# Redesigning a minibinder against a Puppervirus magnesium transporter

The target is a magnesium transporter from Puppervirus: MATRKQARDIQPGDLVVFSSFGRRSVARIETARLVSIARRTLDYTATYLGDQRTRTGSIAEYLWLNVVEPISNTEALAKLAGAEGHVEFYRHDDRIYA

The starting minibinder is: SNIIKKILRKILKILLKILQFLNDEIAERAEEEEEEEDEEEKEEIEEIIDYLQEYLEATNKMYDIVEKMLNA

The predicted pose of the binder on its target:
Amino acid sequence: MATRKQARDIQPGDLVVFSSFGRRSVARIETARLVSIARRTLDYTATYLGDQRTRTGSIAEYLWLNVVEPISNTEALAKLAGAEGHVEFYRHDDRIYA
Amino acid sequence: SNIIKKILRKILKILLKILQFLNDEIAERAEEEEEEEDEEEKEEIEEIIDYLQEYLEATNKMYDIVEKMLNA
Repeated sequence: MATRKQARDIQPGDLVVFSSFGRRSVARIETARLVSIARRTLDYTATYLGDQRTRTGSIAEYLWLNVVEPISNTEALAKLAGAEGHVEFYRHDDRIYA
Repeated sequence: SNIIKKILRKILKILLKILQFLNDEIAERAEEEEEEEDEEEKEEIEEIIDYLQEYLEATNKMYDIVEKMLNA
């Protein structure tokens, strides 16, 4: 159900879930650039929804990332009711993302 | 010196090979995670990917540093 993109396909404006050892954060991609064909690495800047801070980083070009969008409470309930496995919801500033 | 620059260029080639290996390994592990049905195994694979990504970020930073030294 969640949209997935490889890092190489990430575009500015995408809301991406970054994960590090069980910690998950939602960030809006501000810039994204494939460093070079040979390095196979995406350099990005992203603004994290949790603290509104913009950070830079790099990520493997083939890594699969979850891309989310804001959803209504009704849509969230429908997804939860229909889900058999994992359904991950992210909440920031009274909005729900999935 | 020319000797130092030759060494730096060799280091860049090694770092590039490491980046390519890490990228390939991450892609393979991500595919294994998708196919795995056991949640405990999926978590173990995710942890491996997180370590590989940490190594990739560090290797990229080293590459940038060495490249700057070479072009200074």

All structures and outcomes here are computed predictions, not laboratory measurements.

1. D50W replaces an aspartate in the binder's second helix that lies against target S20 and F21 and hydrogen-bonds to the F21 backbone. The change is predicted to make the binder far more potent, and this mutant becomes the incumbent, the design that subsequent changes build on. W50 nestles against target F18, S19, L63 and L65. Covering this largely hydrophobic patch with a big ring probably outweighs the losses, which include binder N23's hydrogen bond to target R40.

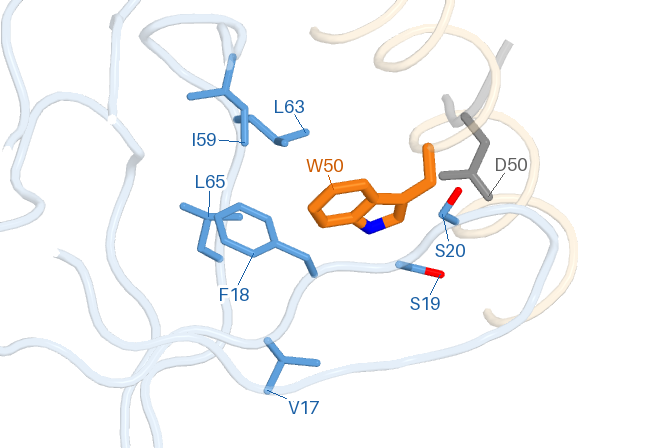
D50W, with the old side chain in gray, the new one in orange and target residues, including F18, S19, L63 and L65, in blue. In every panel, a dashed line is a polar contact in that particular model; the text follows the consensus of the predictions, so the two can differ.

2. N23L+W50D+Q53N alters N23, a first-helix neighbor of target R40, along with W50 on the hydrophobic patch and Q53, which hydrogen-bonds to the target backbone at S58 and A60. The complex is likely far looser than the incumbent's. No reliable binding arrangement emerges. Losing the tryptophan is a plausible cause, though it is not isolated here.

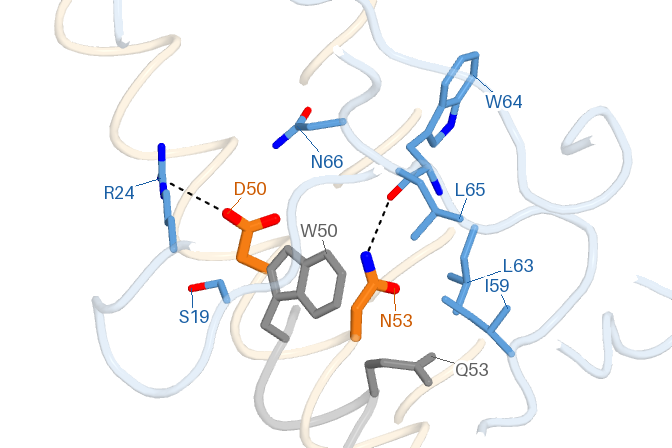
W50D+Q53N beside target S19, I59, L63 and L65.

3. Q20N+Y63W changes a first-helix glutamine that grazes target R40 and a second-helix tyrosine resting on target R39. In the model, this mutant looks like a better binder and takes over as incumbent. N20 hydrogen-bonds to R40 and W63 stays on R39, although binder N60 loses its backbone bond to that arginine. The gain could come from the new hydrogen bond, the broader ring against a positive charge, or both.

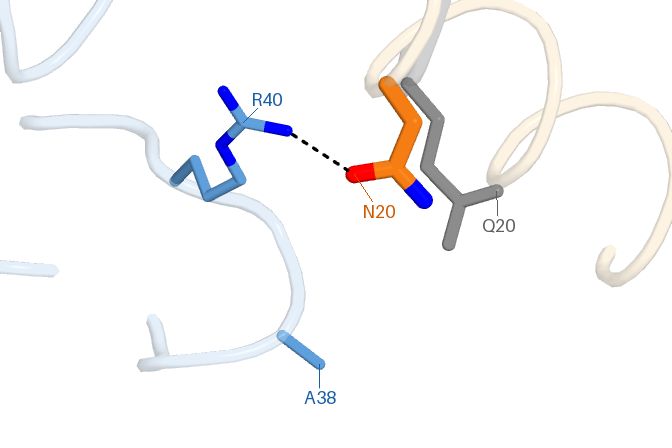
Q20N with target A38 and R40.

4. Q53N shortens the second-helix glutamine that bonds to the backbone of target S58 and A60 and leans on I59 and L63. Predicted binding worsens sharply, and the model cannot place the binder with confidence. With the surrounding sequence as it stands, the shorter amide may struggle to reach its partners.

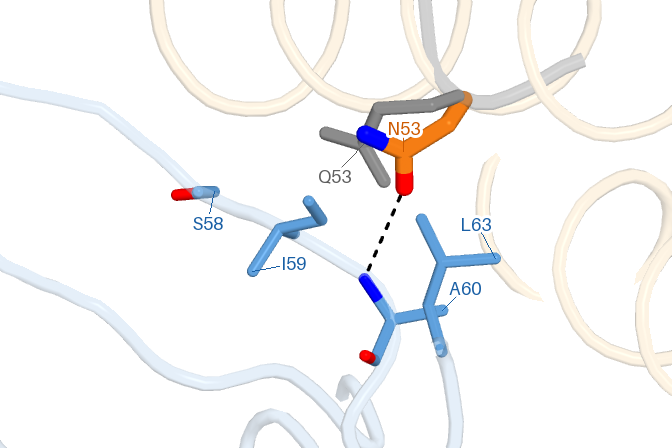
Q53N among target S58, I59, A60 and L63.

5. E46Q neutralizes a second-helix glutamate that only brushes target R24. It leaves the binder's predicted potency about the same, so the incumbent stays. Q46 skims target R4 and R24, and binder E33 gains a salt bridge to R4. The charge at position 46 seems to contribute little here.

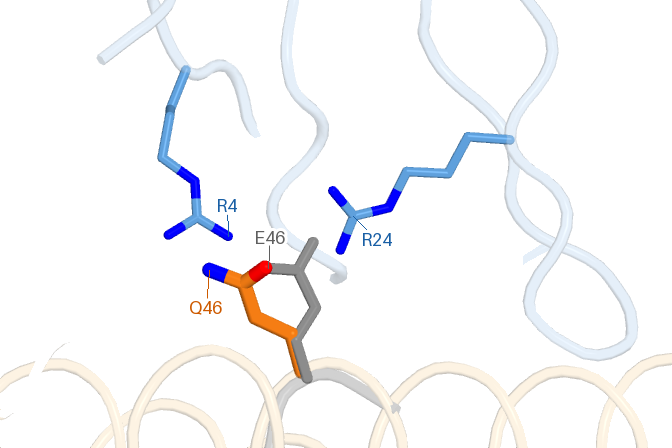
E46Q near target R4 and R24.

6. N20Q+W50D reverts both the asparagine bonded to target R40 and the tryptophan on the hydrophobic patch. This complex is expected to be much looser than the incumbent's, and its geometry is uncertain. Aspartate is a poor partner for leucine and phenylalanine, which may explain the drop, but the two reversions cannot be separated.

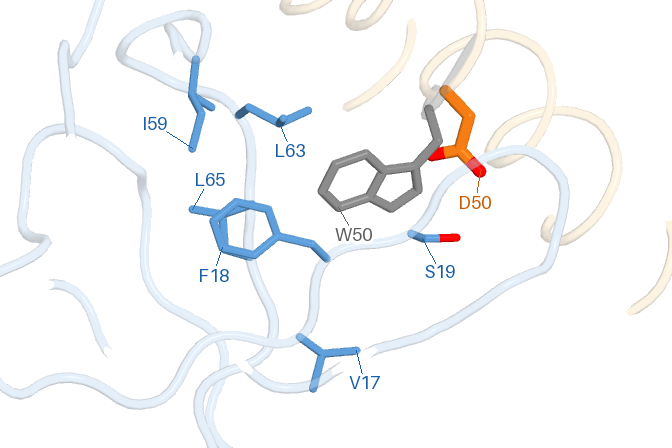
W50D facing target F18, I59, L63 and L65.

7. A30I+E57R+N60Y changes A30, which just reaches target W64, E57, which skirts target T56 through S58, and N60, which hydrogen-bonds to target R39 and T41. The modelled mutant looks like a far worse binder than the incumbent. It has no dependable docked position, possibly because tyrosine is too bulky to reproduce N60's bonds, although either companion change could contribute.

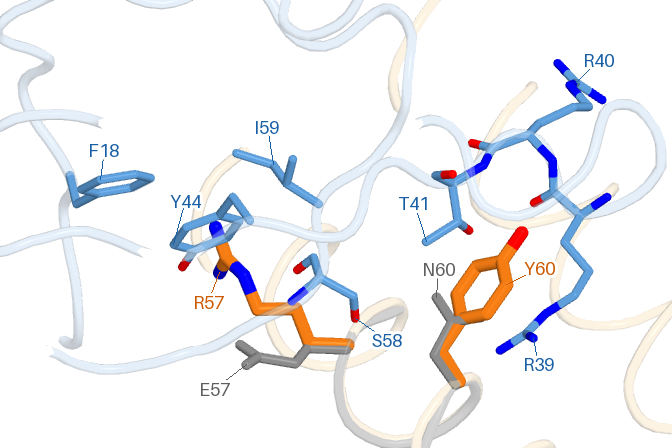
E57R+N60Y overlaid on the incumbent's pose, near target R39, T41 and S58.

8. I26L+L56R swaps a first-helix isoleucine at the fringe of target A60 and L63, and a second-helix leucine seated on target I59 and A60. Computed binding falls steeply, with no convincing structure for the complex. Putting a charged arginine against nonpolar residues is the likelier culprit, but neither change is tested alone.

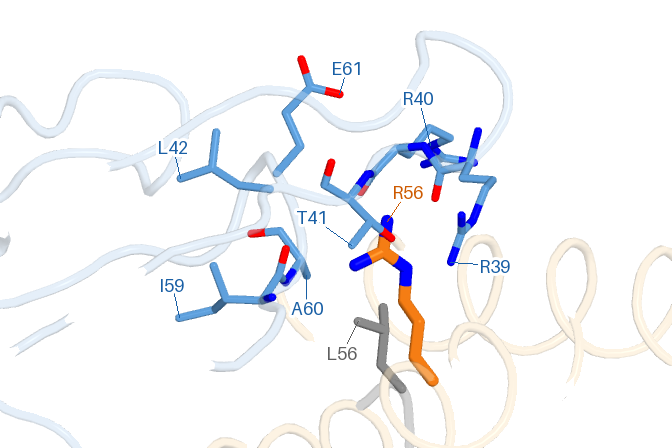
L56R superimposed on the incumbent's pose, beside target I59, A60 and E61.

9. I49A trims a second-helix isoleucine that makes only glancing contact with target L63. The change renders the binder far less potent in the prediction and leaves its placement unclear. So slight a contact does not explain the loss; perhaps I49 supports the binder's helices or its neighbor W50.

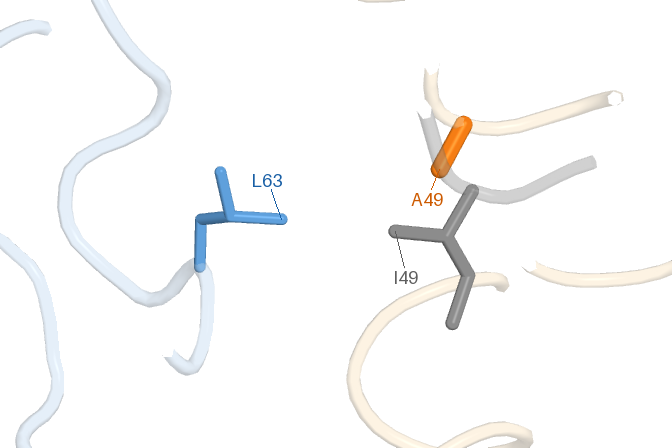
I49A laid over the incumbent's pose, next to target L63.

10. E33Q+Q53N+E54D alters E33, at the edge of target R4, Q53, bonded to the backbone of target S58 and A60, and E54, hydrogen-bonded to target S20. The complex is predicted to be tighter, making this the new incumbent. N53 keeps both backbone bonds, while Q33 and D54 only graze target R4 and F21, respectively. Binder I49 now settles on target L63, W50 reaches target I59, and E57 bonds to the backbone of target S58. Since Q53N alone is damaging, one or both companions apparently help the shorter amide fit.

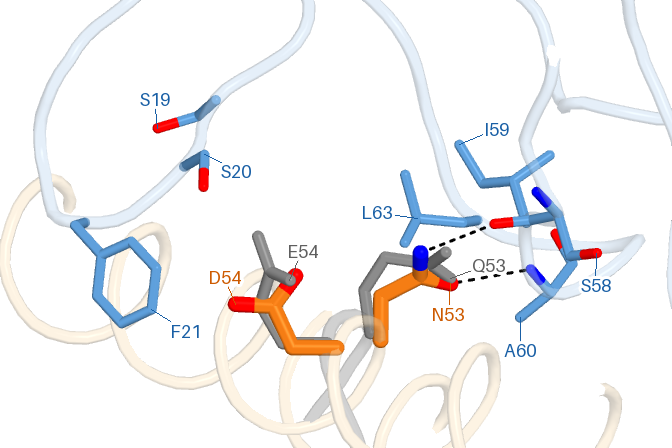
Q53N+E54D with target S20, F21, S58 and A60.

11. Q33M replaces a first-helix glutamine in faint contact with target R4. By prediction, the mutant looks like a much worse binder than the incumbent. M33 finds no lasting partner. Binder N20 and N23 lose their hydrogen bonds to target R40, while N23 picks up target Y62 and E46 pairs with target R24. Loosening the hold on R40 may be the cost, though the contacts do not show why methionine causes it.

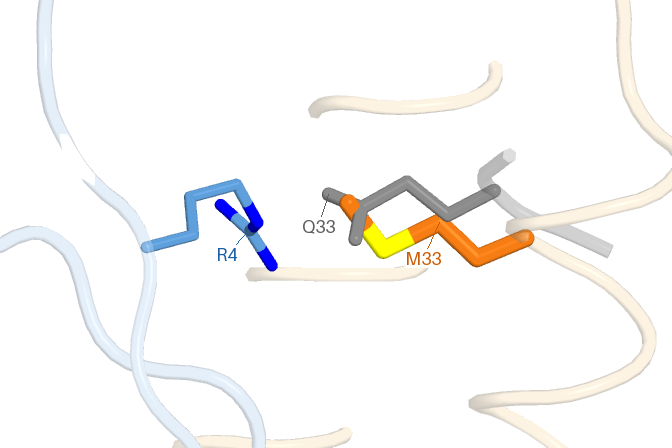
Q33M and target R4.

12. I26A+D64F+E67R changes I26, now resting on target L63, and two second-helix acids: D64, salt-bridged to target R39, and E67, which brushes it. Binding is expected to worsen greatly, and the model finds no trustworthy fit. Removing negative charge around R39 and shrinking a hydrophobic contact could both hurt.

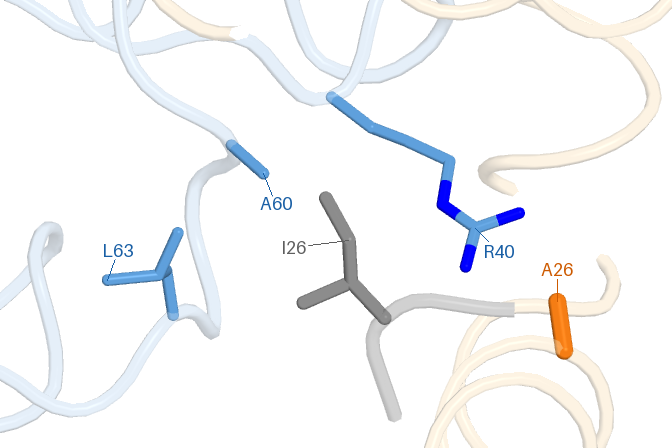
I26A overlaid on the incumbent's pose, with target R40, A60 and L63.

13. L16Y+E57R+E67D involves first-helix L16 on target A38, E57 along target G57 and S58, and E67 at the margin of target R39. Together they make the binder far less potent in the model. Y16 stays on A38, R57 bonds to the backbone of target S19 and S58, and D67 has no stable contact. Despite some gains elsewhere, binder N53 loses its bond to S58, which may be part of the penalty.

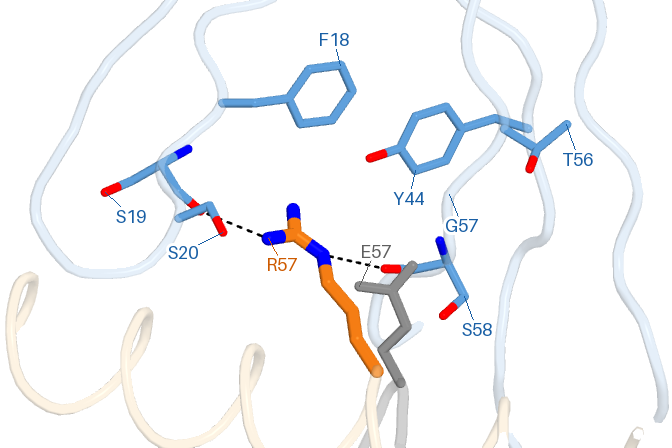
E57R beside target S19, G57 and S58.

14. L19M+E39F+D54F changes binder L19, which lies on target R39, binder E39, which lies on target H86, and D54, which skims target F21. The complex is likely much looser than the incumbent's. Each new side chain sits against the same partner, but binder N23 and N60 lose hydrogen bonds to target R40 and T41, and L56 leaves target I59. The added bulk may unseat these central contacts.

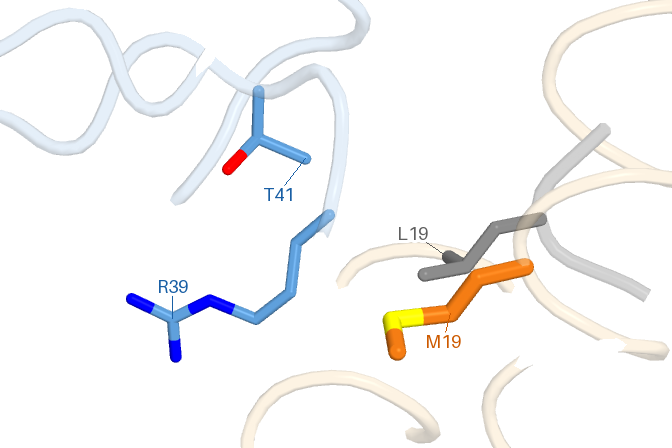
L19M with target R39 and T41.

15. K42D+E46Q alters two second-helix residues: K42, with no persistent target contact, and E46, just touching target R24. The mutant is predicted to be a far worse binder, with no well-defined complex. E46Q made little difference in an earlier incumbent, so suspicion falls on K42D, which adds negative charge to an already acidic stretch of the binder.

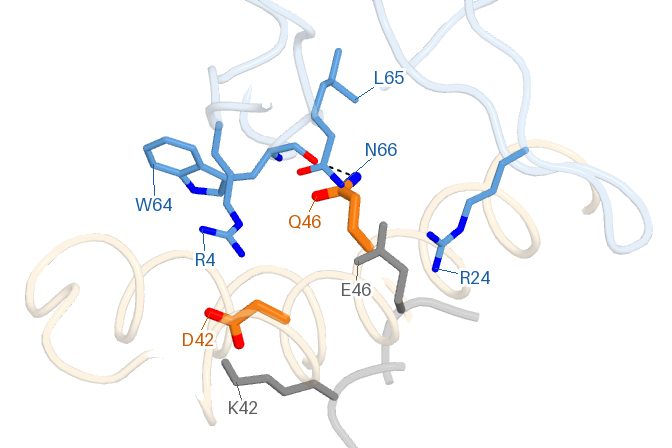
K42D+E46Q near target R4, R24 and W64.

16. L19V+E43D+E57K changes L19 on target R39, E43, salt-bridged to target R24 but close to the like-charged E88, and E57, bonded to target S58. Modelled binding deteriorates badly, and the binder's position is unresolved. Shorter side chains at 19 and 43 might fall short of their arginines, and the charge reversal at 57 could add to the harm.

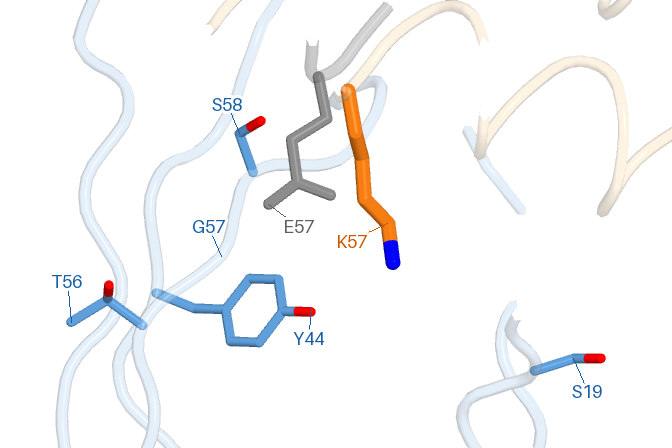
E57K alongside target T56, G57 and S58.

17. D24N+I26V+E39Q modifies first-helix D24, salt-bridged to target R40, plus I26 on target L63 and E39 on target H86. The changes are predicted to leave the binder far less potent, and no clear binding mode appears. Each is conservative, but losing a charge pair while trimming a nonpolar contact may be too much.

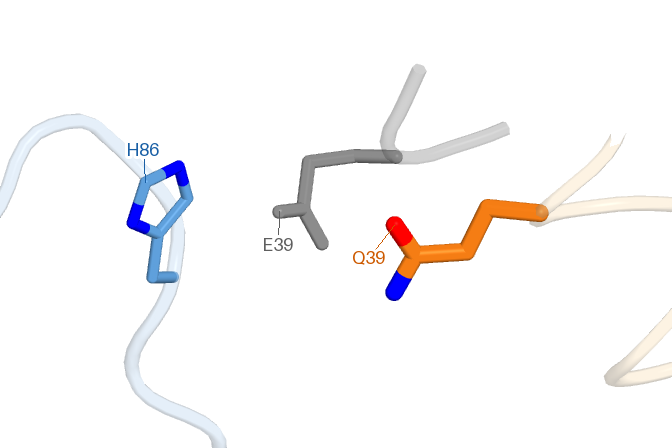
E39Q superimposed on the incumbent's pose, beside target H86.

18. E46Q+I49A changes E46, on the outskirts of target R24, and I49, seated on target L63. The computed complex is far looser than the incumbent's. The binder shifts: A49 still meets L63, and Q46 lies against target L63 and W64, bonding to the latter's backbone. Meanwhile, binder L16, L19 and N20 let go of target A38, R39 and R40. The earlier single changes point to I49A as the probable cause.

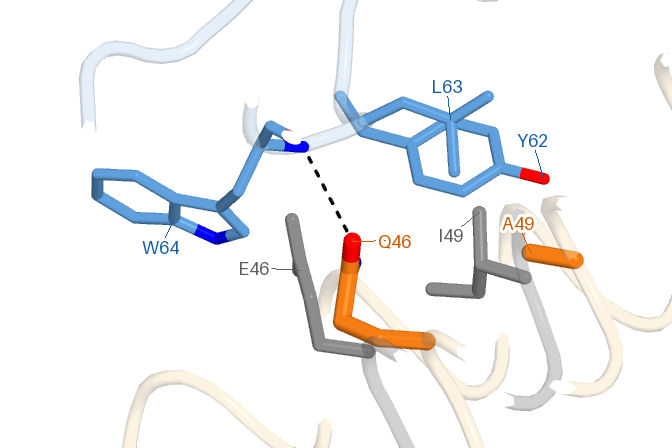
E46Q+I49A with target Y62, L63 and W64, the incumbent overlaid on the mutant's pose.

19. I26Y+E39A+E57L replaces I26 on target L63, E39 on target H86, and E57, which hydrogen-bonds to the backbone of target S58. In the model, the mutant looks like a much worse binder than the incumbent and cannot be docked reliably. Crowding by tyrosine or the loss of a polar group at 57 could be responsible.

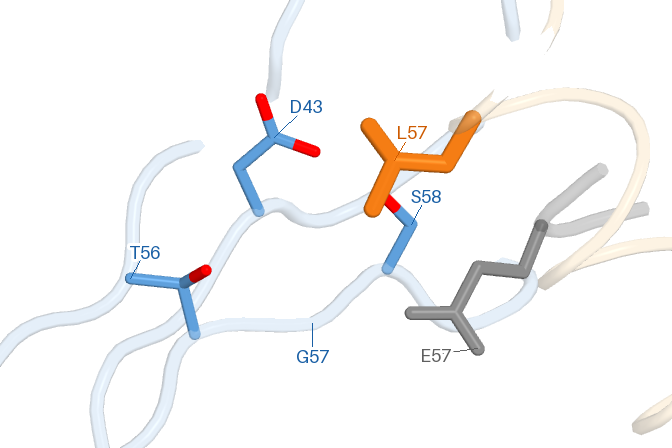
E57L laid over the incumbent's pose, near target D43, G57 and S58.

The best design overall is mutant 10, which carries Q20N+E33Q+D50W+Q53N+E54D+Y63W and is predicted to bind far better than the start, with a confidently modelled interface.

Its sequence is: SNIIKKILRKILKILLKILNFLNDEIAERAEEQEEEEDEEEKEEIEEIIWYLNDYLEATNKMWDIVEKMLNA

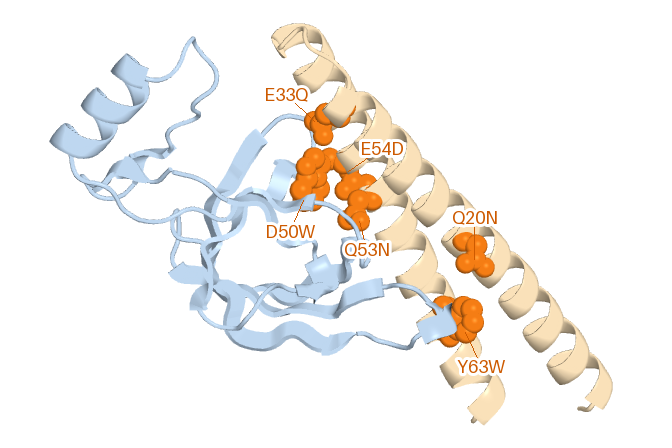
The final complex, with the target in pale blue, the binder in pale orange and side chains that differ from the start as orange spheres.

The predictions favor, most clearly, a tryptophan at binder position 50 covering target F18, I59, L63 and L65. Around it they favor the binder's aliphatic I26, I49 and L56. Even a modest contact can matter, as the cost of alanine at 49 suggests.

Along the target's backbone, the preferred partners are polar: binder N53 for target S58 and A60, and binder E57 for S58. Asparagine at 53 is favored only alongside Q33 and D54, so keep those three together.

The target's R39 and R40 anchor the other side. Target R39 is best served by binder L19, an aromatic ring at 63, the amide of N60 and an acid at 64. Target R40 takes amides at binder positions 20 and 23 and an acid at 24, while binder E43 pairs with target R24.

The predictions disfavor methionine at 33, and mutants that remove these salt bridges, put charge at 50 or 56, or replace E57, although the latter evidence mostly comes from combined changes. Above all, avoid gaining peripheral contacts at the expense of the hydrogen bonds to target R40, T41 and S58.